The target is bacterial peptide deformylase.

Target sequence: MTDYSKCKLTRFPTPVLEQRAEAIAEINDDIRRLADRMIDLMVETQGVGFAAPQAGVNLRMFVVSLDSSRDSAKVYINPDIEVSGPMVSHEEGCLSLPGIYSQIQRHAKCKVTATDLDGNRFTEDAEGLLARAFQHEYDHLEGTMIKDRMSRPAKIKARRRLKQLLDAYHQTDAAS

Starting binder sequence: MSEAGREALRRAREFVARRKEAGRLLRENGGEPDPNGPPVTIAIESEEDSEQVVRWAVRQAEAR

Structure prediction before any mutation:
């Protein structure tokens, strides 16, 4: 039985973070509870976005709140993304890659088409911070994280931290 | 602007201030994250980013 109210933040290399997320066929009360829990996790960690794989759930949903508040949170179900404009570089971290920060190139603009919790399809144009957040969260639904987008020199510098995350995961897995 | 919009504005400004302070502390720590501090996600690097945070919060509050 899946109890979304108890989901916890997942960290690399938890397998769900590297899988393509499955489409949500029906927006029911379980999906509403998942969205609610994801917003809690995002706010607790002061994140501006949070994707379902980061809660251990292989479903195509993310939430965004640019001021990291529940009141400003918006839910995006089965999103599609169209990117445009030049690539620009900004610093990003990831809740699922603690201790890793890097310059990440993103398209300057994007358009997200998604379904809300009432089942209504909508389109939202974005630039700046919002465009970066949308591309970051959409990547999670494709099994992609900033470790996969950072430059080779930055990846080399992050090797020790990535190894620490791998070792921590295998220690926890071996102990269970 | 509605009462909900004014509260959203206040909240968003407080968040921006906290995120700017976190960025300052990160720079003082040589660009290394504090392993005991809260995780840091997508950076607010510019005044334009800060303004977008505020506009987002007000827009969501006004849409309710």
């Amino acid at each position: 039985m899946t109890d979304y109210s108890k989901c916890k933040l997942t960290r690399f290399p938890t397998p769900v973070l590297e899988q393509r997320a499955e489409a949500i066929a029906e927006i029911n009360d379980d999906i509403r509870r998942l969205a609610d829990r994801m917003i809690d996790l995002m706010v607790e960690t002061q994140g501006v976005g949070f994707a379902a794989p980061q809660a251990g759930v292989n479903l195509r949903m993310f939430v965004v709140s640019l001021d990291s508040s529940r009141d400003s949170a918006k839910v995006y179900i089965n999103p599609d993304i169209e990117v445009s404009g030049p690539m620009v570089s900004h610093e990003e971290g990831c809740l699922s890659l603690p201790g890793i920060y890097s310059q990440i190139q993103r398209h300057a603009k994007c358009k997200v088409t998604a379904t809300d919790l009432d089942g209504n399809r909508f389109t939202e144009d974005a630039e700046g911070l919002l465009a970066r957040a949308f591309q970051h969260e959409y990547d999670h639904l494709e099994g992609t994280m900033i470790k996969d987008r950072m430059s080779r020199p930055a990846k080399i510098k992050a090797r020790r931290r990535l190894k620490q995350l791998l070792d921590a995961y295998h220690q926890t897995d071996a102990a269970s | 602007m509605s009462e909900a919009g004014r509260e959203a504005l206040r909240r968003a400004r407080e968040f921006v201030a906290r995120r700017k302070e976190a960025g300052r502390l990160l720079r003082e720590n040589g660009g290394e994250p504090d392993p005991n501090g809260p995780p840091v996600t997508i950076a607010i690097e510019s005044e334009e980013d800060s303004e977008q945070v505020v506009r987002w919060a007000v827009r969501q509050a006004e849409a309710r």

Every structure and every change in binding described here is a computed prediction, not a measurement.

In the binder's first helix, Ala12 grazes target Asp67, and in its second, Gln60 rests on target Ser72. Should the swaps p.Ala12Leu and p.Gln60Thr be avoided? Yes, predicted binding drops sharply. Leu12 presses on Asp67 and Thr60 still meets Ser72, but binder Arg11 loses its salt bridge to target Asp71, and binder Phe15 leaves target Val48. The bulkier leucine may displace the first helix, though neither swap is tested alone. The starting sequence remains the working design.

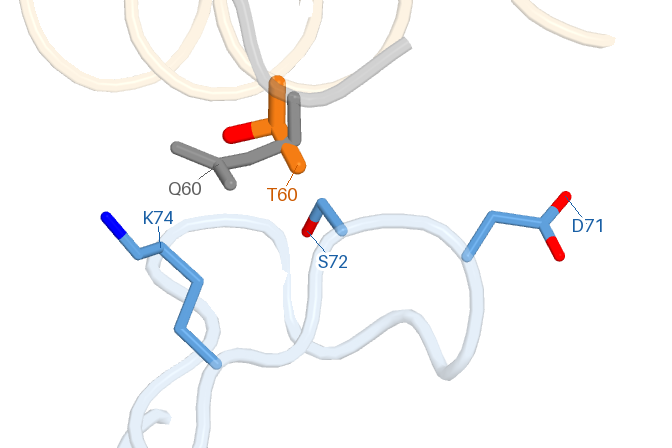
The swap p.Gln60Thr near target Asp71, Ser72 and Lys74, with the old side chain gray, the new one orange and target residues blue. Dashes in these pictures mark polar contacts in a single prediction; the discussion ignores those that don't recur across predictions.

Binder loop residue Pro33 lies against target Gly99 and Tyr101. Trp56, in the second helix, nestles among target Val64, Ser65, Leu66, Lys74 and Leu130 and hydrogen-bonds to the Ser72 backbone. Are p.Pro33Lys and p.Trp56His together a help, a hindrance or neither? A hindrance, by prediction. Lys33 keeps only Tyr101, and His56 only Leu66. Histidine is probably too small and polar to fill this largely greasy patch, although the lost proline may matter too.

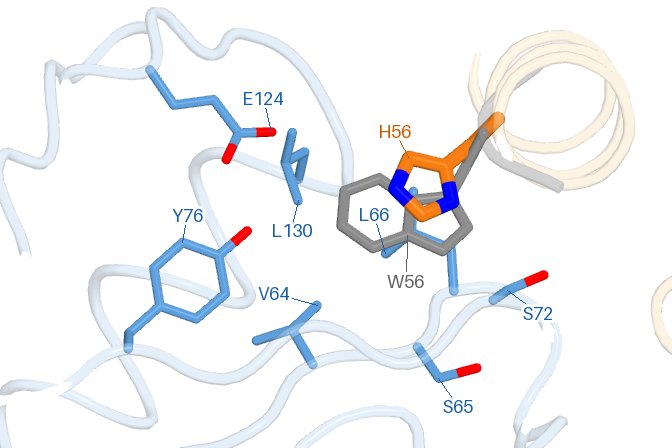
The swap p.Trp56His beside target Val64, Leu66, Ser72 and Leu130.

Leu9, in the binder's first helix, has no lasting target contact, while Gln60 touches target Ser72. How would p.Leu9Glu and p.Gln60Arg change the interaction? They are predicted to strengthen it. Glu9 also stays clear of the target, but Arg60 lies against target Ser72 and Lys74 and hydrogen-bonds to the backbone of Ser72 and Ala73. Arginine's reach plausibly outweighs repulsion from the positive Lys74, though Glu9 could contribute indirectly. Both swaps enter the working design.

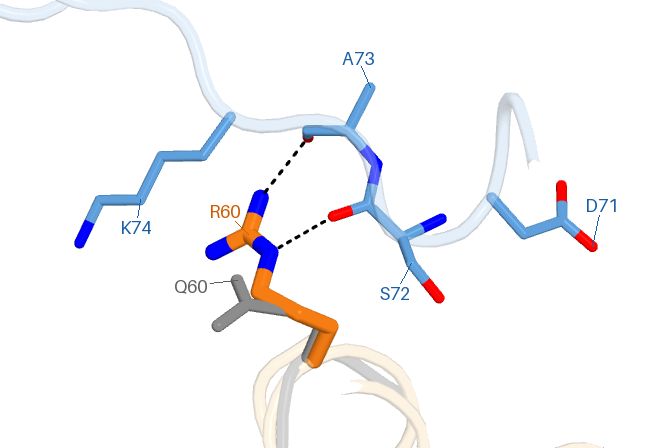
The swap p.Gln60Arg beside target Asp71, Ser72, Ala73 and Lys74.

Gly23, in the binder's first helix, makes no steady contact, and loop residue Val40 leans on target Tyr101. Should p.Gly23Leu and p.Val40Ile be avoided? No, they boost predicted binding. Leu23 reaches target Glu91, while Ile40 keeps Tyr101 and adds a backbone hydrogen bond with target Gly93. Binder Ala43's backbone also bonds to target Arg132. Leucine may steady the helix and isoleucine may seat the loop better, but their shares cannot be separated. Both are carried forward.

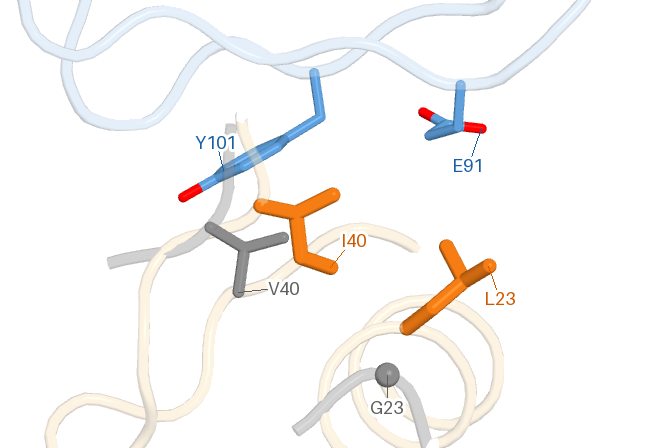
The swaps p.Val40Ile and p.Gly23Leu beside target Glu91 and Tyr101.

Binder loop residue Thr41 pairs backbones with target Gly93 and touches Leu95, and second-helix Val53 sits on target Leu66 and Asp67. What is your verdict on p.Thr41Pro with p.Val53Ile? They are expected to hinder binding. Both positions keep their partners, Pro41 adding target Gly47 and Ile53 adding target Leu129. However, binder Ile40 loses its bond to Gly93. Proline's rigid ring may distort the loop, though the larger Ile53 could share the blame.

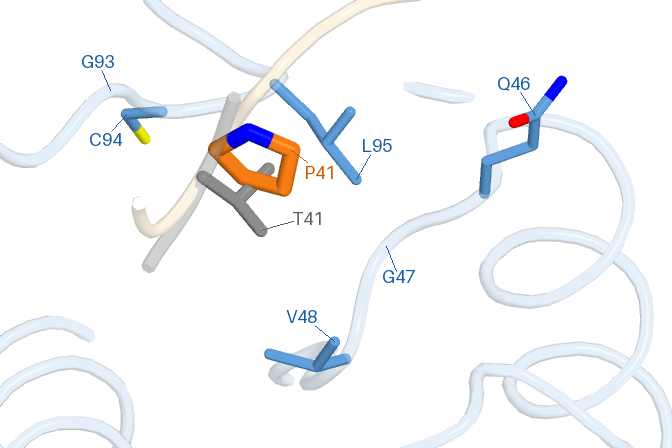
The swap p.Thr41Pro near target Gly47, Gly93, Cys94 and Leu95.

Ile42, in the binder's loop, occupies a pocket lined by target Val48, Glu92, Leu129, Ala133 and His136. What would p.Ile42Phe do to the interaction? It likely wouldn't change its strength. Phe42 keeps those neighbors and adds target Arg132, while small contacts elsewhere come and go. The pocket seems to accept a larger hydrophobic side chain without rewarding it, and the working design keeps isoleucine.

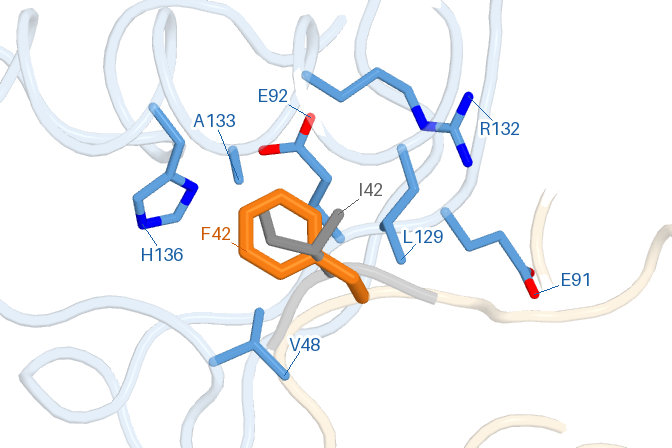
The swap p.Ile42Phe among target Val48, Glu92, Leu129, Arg132, Ala133 and His136.

Binder Ala12 just brushes target Asp67, while loop residue Glu45 rests on target His90 and hydrogen-bonds to the Glu91 backbone. Should p.Ala12Lys and p.Glu45Asn be avoided? Yes, modelled binding falls steeply. Lys12 finds no stable partner, despite the acidic Asp67. Asn45 keeps His90 but loses the hydrogen bond, and binder Ala43 lets go of target Arg132. Asparagine may be too short, and position 12 may need a small residue, as both designs that enlarge it fare much worse.

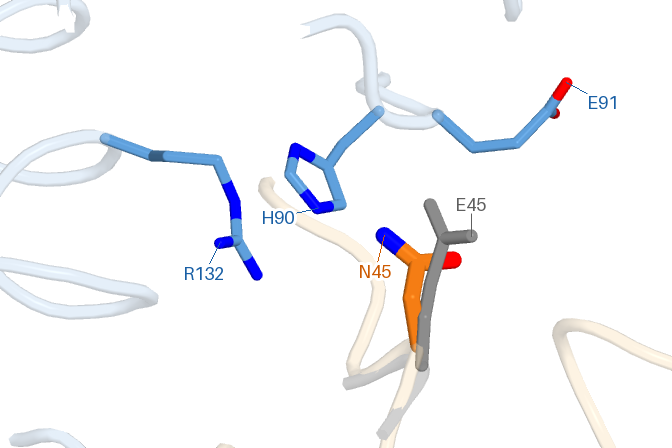
The swap p.Glu45Asn near target His90, Glu91 and Arg132.

Leu26, in the binder's first helix, lies across target Glu91 and Tyr101, and Glu45 engages target His90 and Glu91. Would you call p.Leu26Gln with p.Glu45Asp a help, a hindrance or neither? The prediction says a hindrance. Gln26 retains only Tyr101, and Asp45 has no steady contact. Aspartate preserves the charge but, like asparagine, is shorter than glutamate, suggesting that reach matters here. Losing leucine's nonpolar surface may add to the cost.

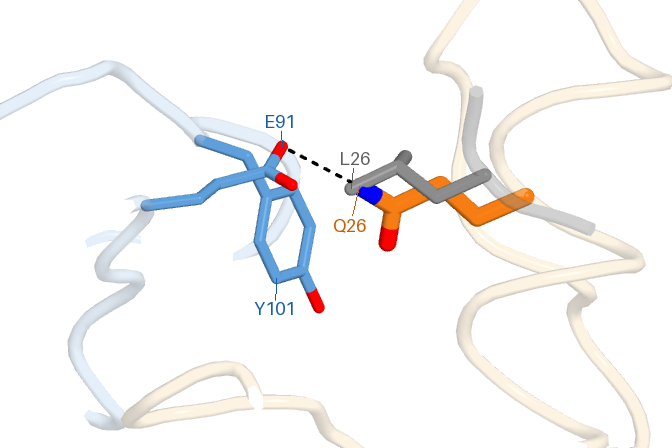
The swap p.Leu26Gln beside target Glu91 and Tyr101.

Binder Ile42 sits between target Val48, Glu92, Leu129, Ala133 and His136. How would p.Ile42Met affect binding? It is predicted to make little difference. Met42 trades Ala133 for target Arg132 and keeps the rest. Flexible and nonpolar, methionine probably fills the space about as well as isoleucine, which stays in the working design.

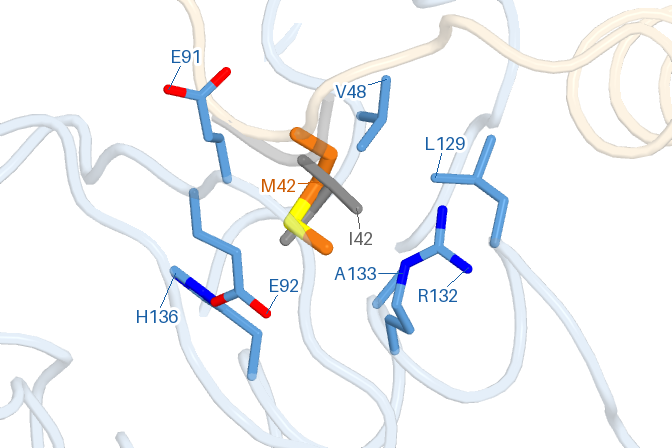
The swap p.Ile42Met among target Val48, Glu92, Leu129, Arg132, Ala133 and His136.

In that same target pocket, binder Ile42 touches both nonpolar residues and the acidic Glu92. Should p.Ile42Asp be avoided? Yes, computed binding drops. Asp42 holds on to target Val48 alone and brings its negative charge close to Glu92, and binder Ile40 loses its bond to target Gly93. A short, charged side chain likely leaves the pocket underfilled while repelling its acidic wall.

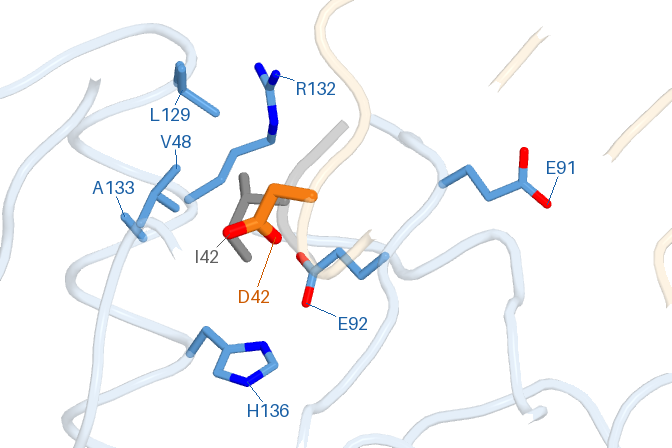
The swap p.Ile42Asp among target Val48, Glu92, Leu129, Ala133 and His136.

Gly31, in the binder's loop, skims target Tyr101, while Ile42 fills the pocket around target Val48 and Leu129. What is your verdict on p.Gly31Leu with p.Ile42Met? Neither help nor hindrance, by prediction. Leu31 only grazes target Glu91, and Met42 has the same neighbors as before. Since methionine alone is also neutral, leucine at this peripheral position appears to add little. Neither swap is kept.

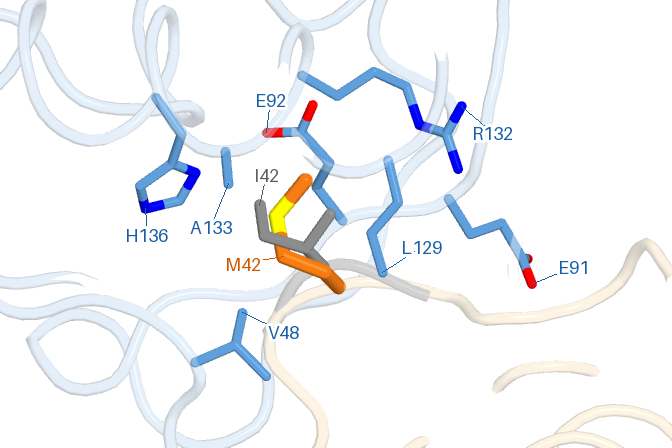
The swap p.Ile42Met near target Val48, Glu91, Glu92, Leu129 and His136.

Ala57, in the binder's second helix, sits against target Asp67. How would p.Ala57Met change the interaction? It is predicted to weaken it greatly. Met57 still touches Asp67, but binder Arg11 loses its salt bridge to target Asp71, and binder Phe15 shifts from target Val48 to Leu66. The same bridge and Val48 contact vanish in the design containing Leu12, suggesting that bulk near Asp67 pushes the first helix out of place.

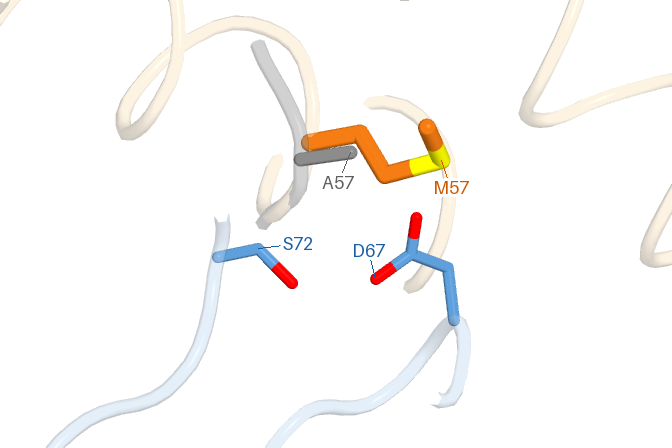
The swap p.Ala57Met beside target Asp67 and Ser72.

Binder Leu23 rests on target Glu91, and Ile42 spans the target pocket from Val48 to His136. Should p.Leu23Val and p.Ile42Val be avoided? Yes, predicted binding declines. Val23 no longer reaches the target, and Val42 touches only target Val48 and Arg132. Valine probably underfills the pocket and suits a helix less well than leucine, but either swap could account for the loss.

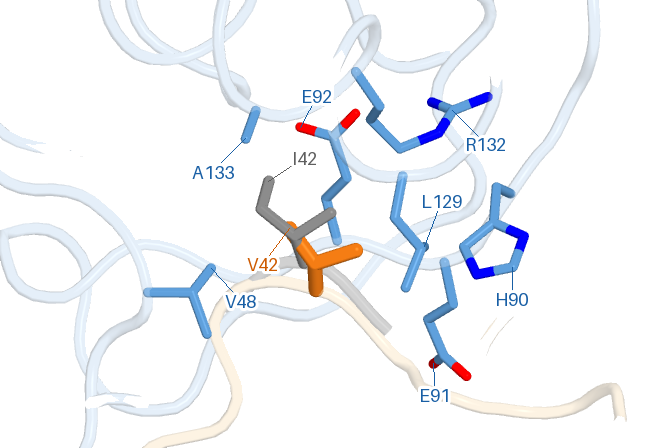
The swap p.Ile42Val near target Val48, Glu92, Leu129, Arg132 and Ala133.

At binder position 23, leucine meets target Glu91. Is p.Leu23Phe a help, a hindrance or neither? It is modelled as a hindrance. Phe23 still touches Glu91, but binder Pro39 leaves target Gln46 and binder Ile40 loses its bond to target Gly93. The ring may nudge the loop, yet both contacts also disappear in a neutral design, so they do not fully explain the result.

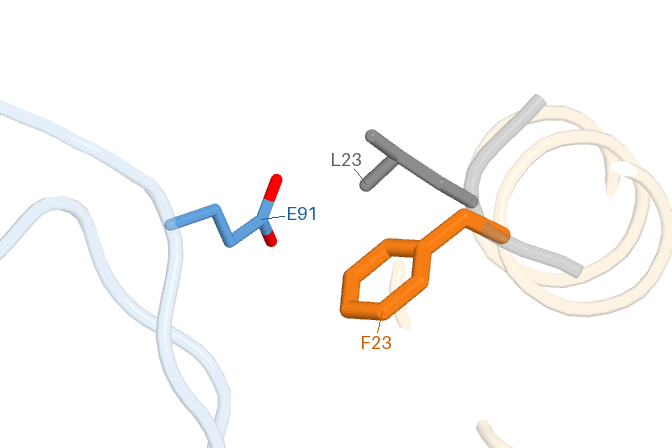
The swap p.Leu23Phe beside target Glu91.

Gln52, in the binder's second helix, hydrogen-bonds to the backbone of target Glu127, Leu129 and Leu130. What would p.Gln52Trp do to binding? It is expected to weaken it severely. Trp52 lies against target Leu66 and Leu130 but forms none of those bonds, and binder Ala43 and Glu45 lose theirs to target Arg132 and Glu91. Glutamine's amide both donates and accepts hydrogen bonds, a role that a bulky ring apparently cannot replace.

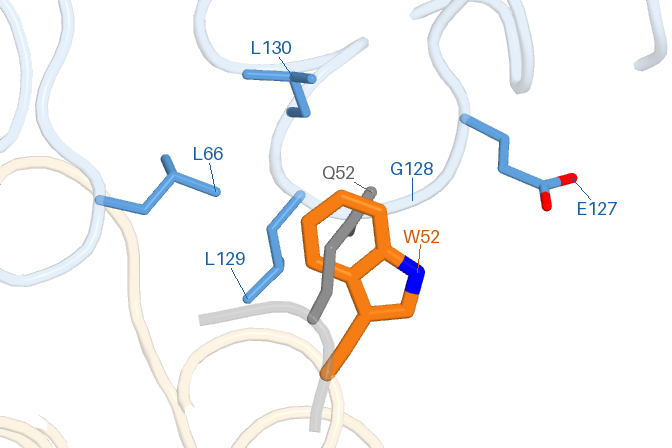
The swap p.Gln52Trp near target Leu66, Glu127, Gly128, Leu129 and Leu130.

Arg19, in the binder's first helix, hydrogen-bonds to the backbone of target Gln46. Should p.Arg19Gln be avoided? No, it improves predicted binding. Gln19 merely brushes Gln46, while binder Ile42 gains target Arg132 and small contacts elsewhere lapse. These changes offer no clear explanation for the gain. The swap joins the working design.

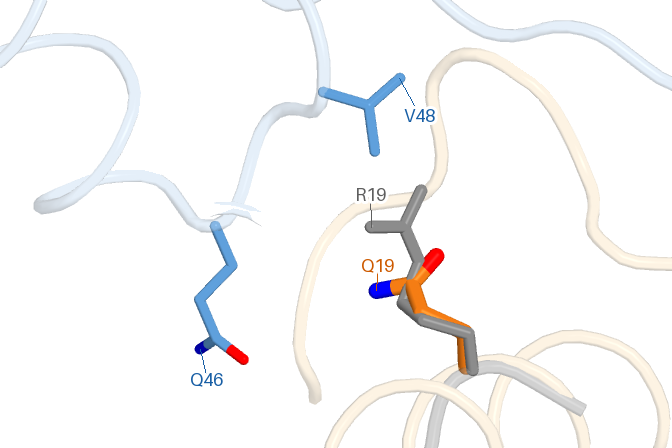
The swap p.Arg19Gln beside target Gln46 and Val48.

The best design overall carries p.Leu9Glu, p.Arg19Gln, p.Gly23Leu, p.Val40Ile and p.Gln60Arg. It is predicted to bind far better than the starting binder, with a confidently modelled interface.

Final binder sequence: MSEAGREAERRAREFVARQKEALRLLRENGGEPDPNGPPITIAIESEEDSEQVVRWAVRRAEAR

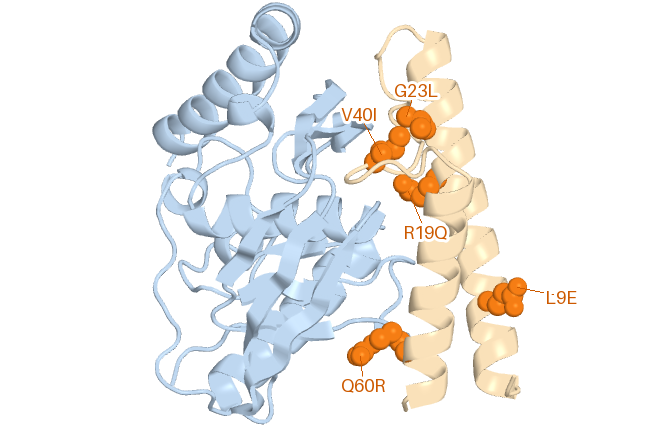
The whole final complex, with the target pale blue, the binder pale orange and side chains that differ from the start as orange spheres.

The predictions favor a binder whose loop, from Ile40 to Ala43, pairs with the backbone of target Gly93 and Glu91 and places a sizeable hydrophobic side chain in the pocket by target Val48, Leu129 and His136. Isoleucine, methionine and phenylalanine serve about equally at binder position 42, and the longer glutamate appears preferable at 45.

In the binder's second helix, they favor Gln52 for bonding to the target backbone, a large aromatic Trp56 against target Leu66 and Leu130, and a long Arg60 reaching target Ser72 and Ala73. In the first helix, the favored arrangement has Arg11 bridging to target Asp71, Phe15 on target Val48, glutamine at 19, and leucines at 23 and 26.

The predictions argue against bulk at binder positions 52 and 57, aspartate at 42 and phenylalanine at 23. On the less certain evidence of paired swaps, they also discourage enlarging Ala12, putting proline at 41, and shortening Leu23, Ile42, Glu45 or Trp56.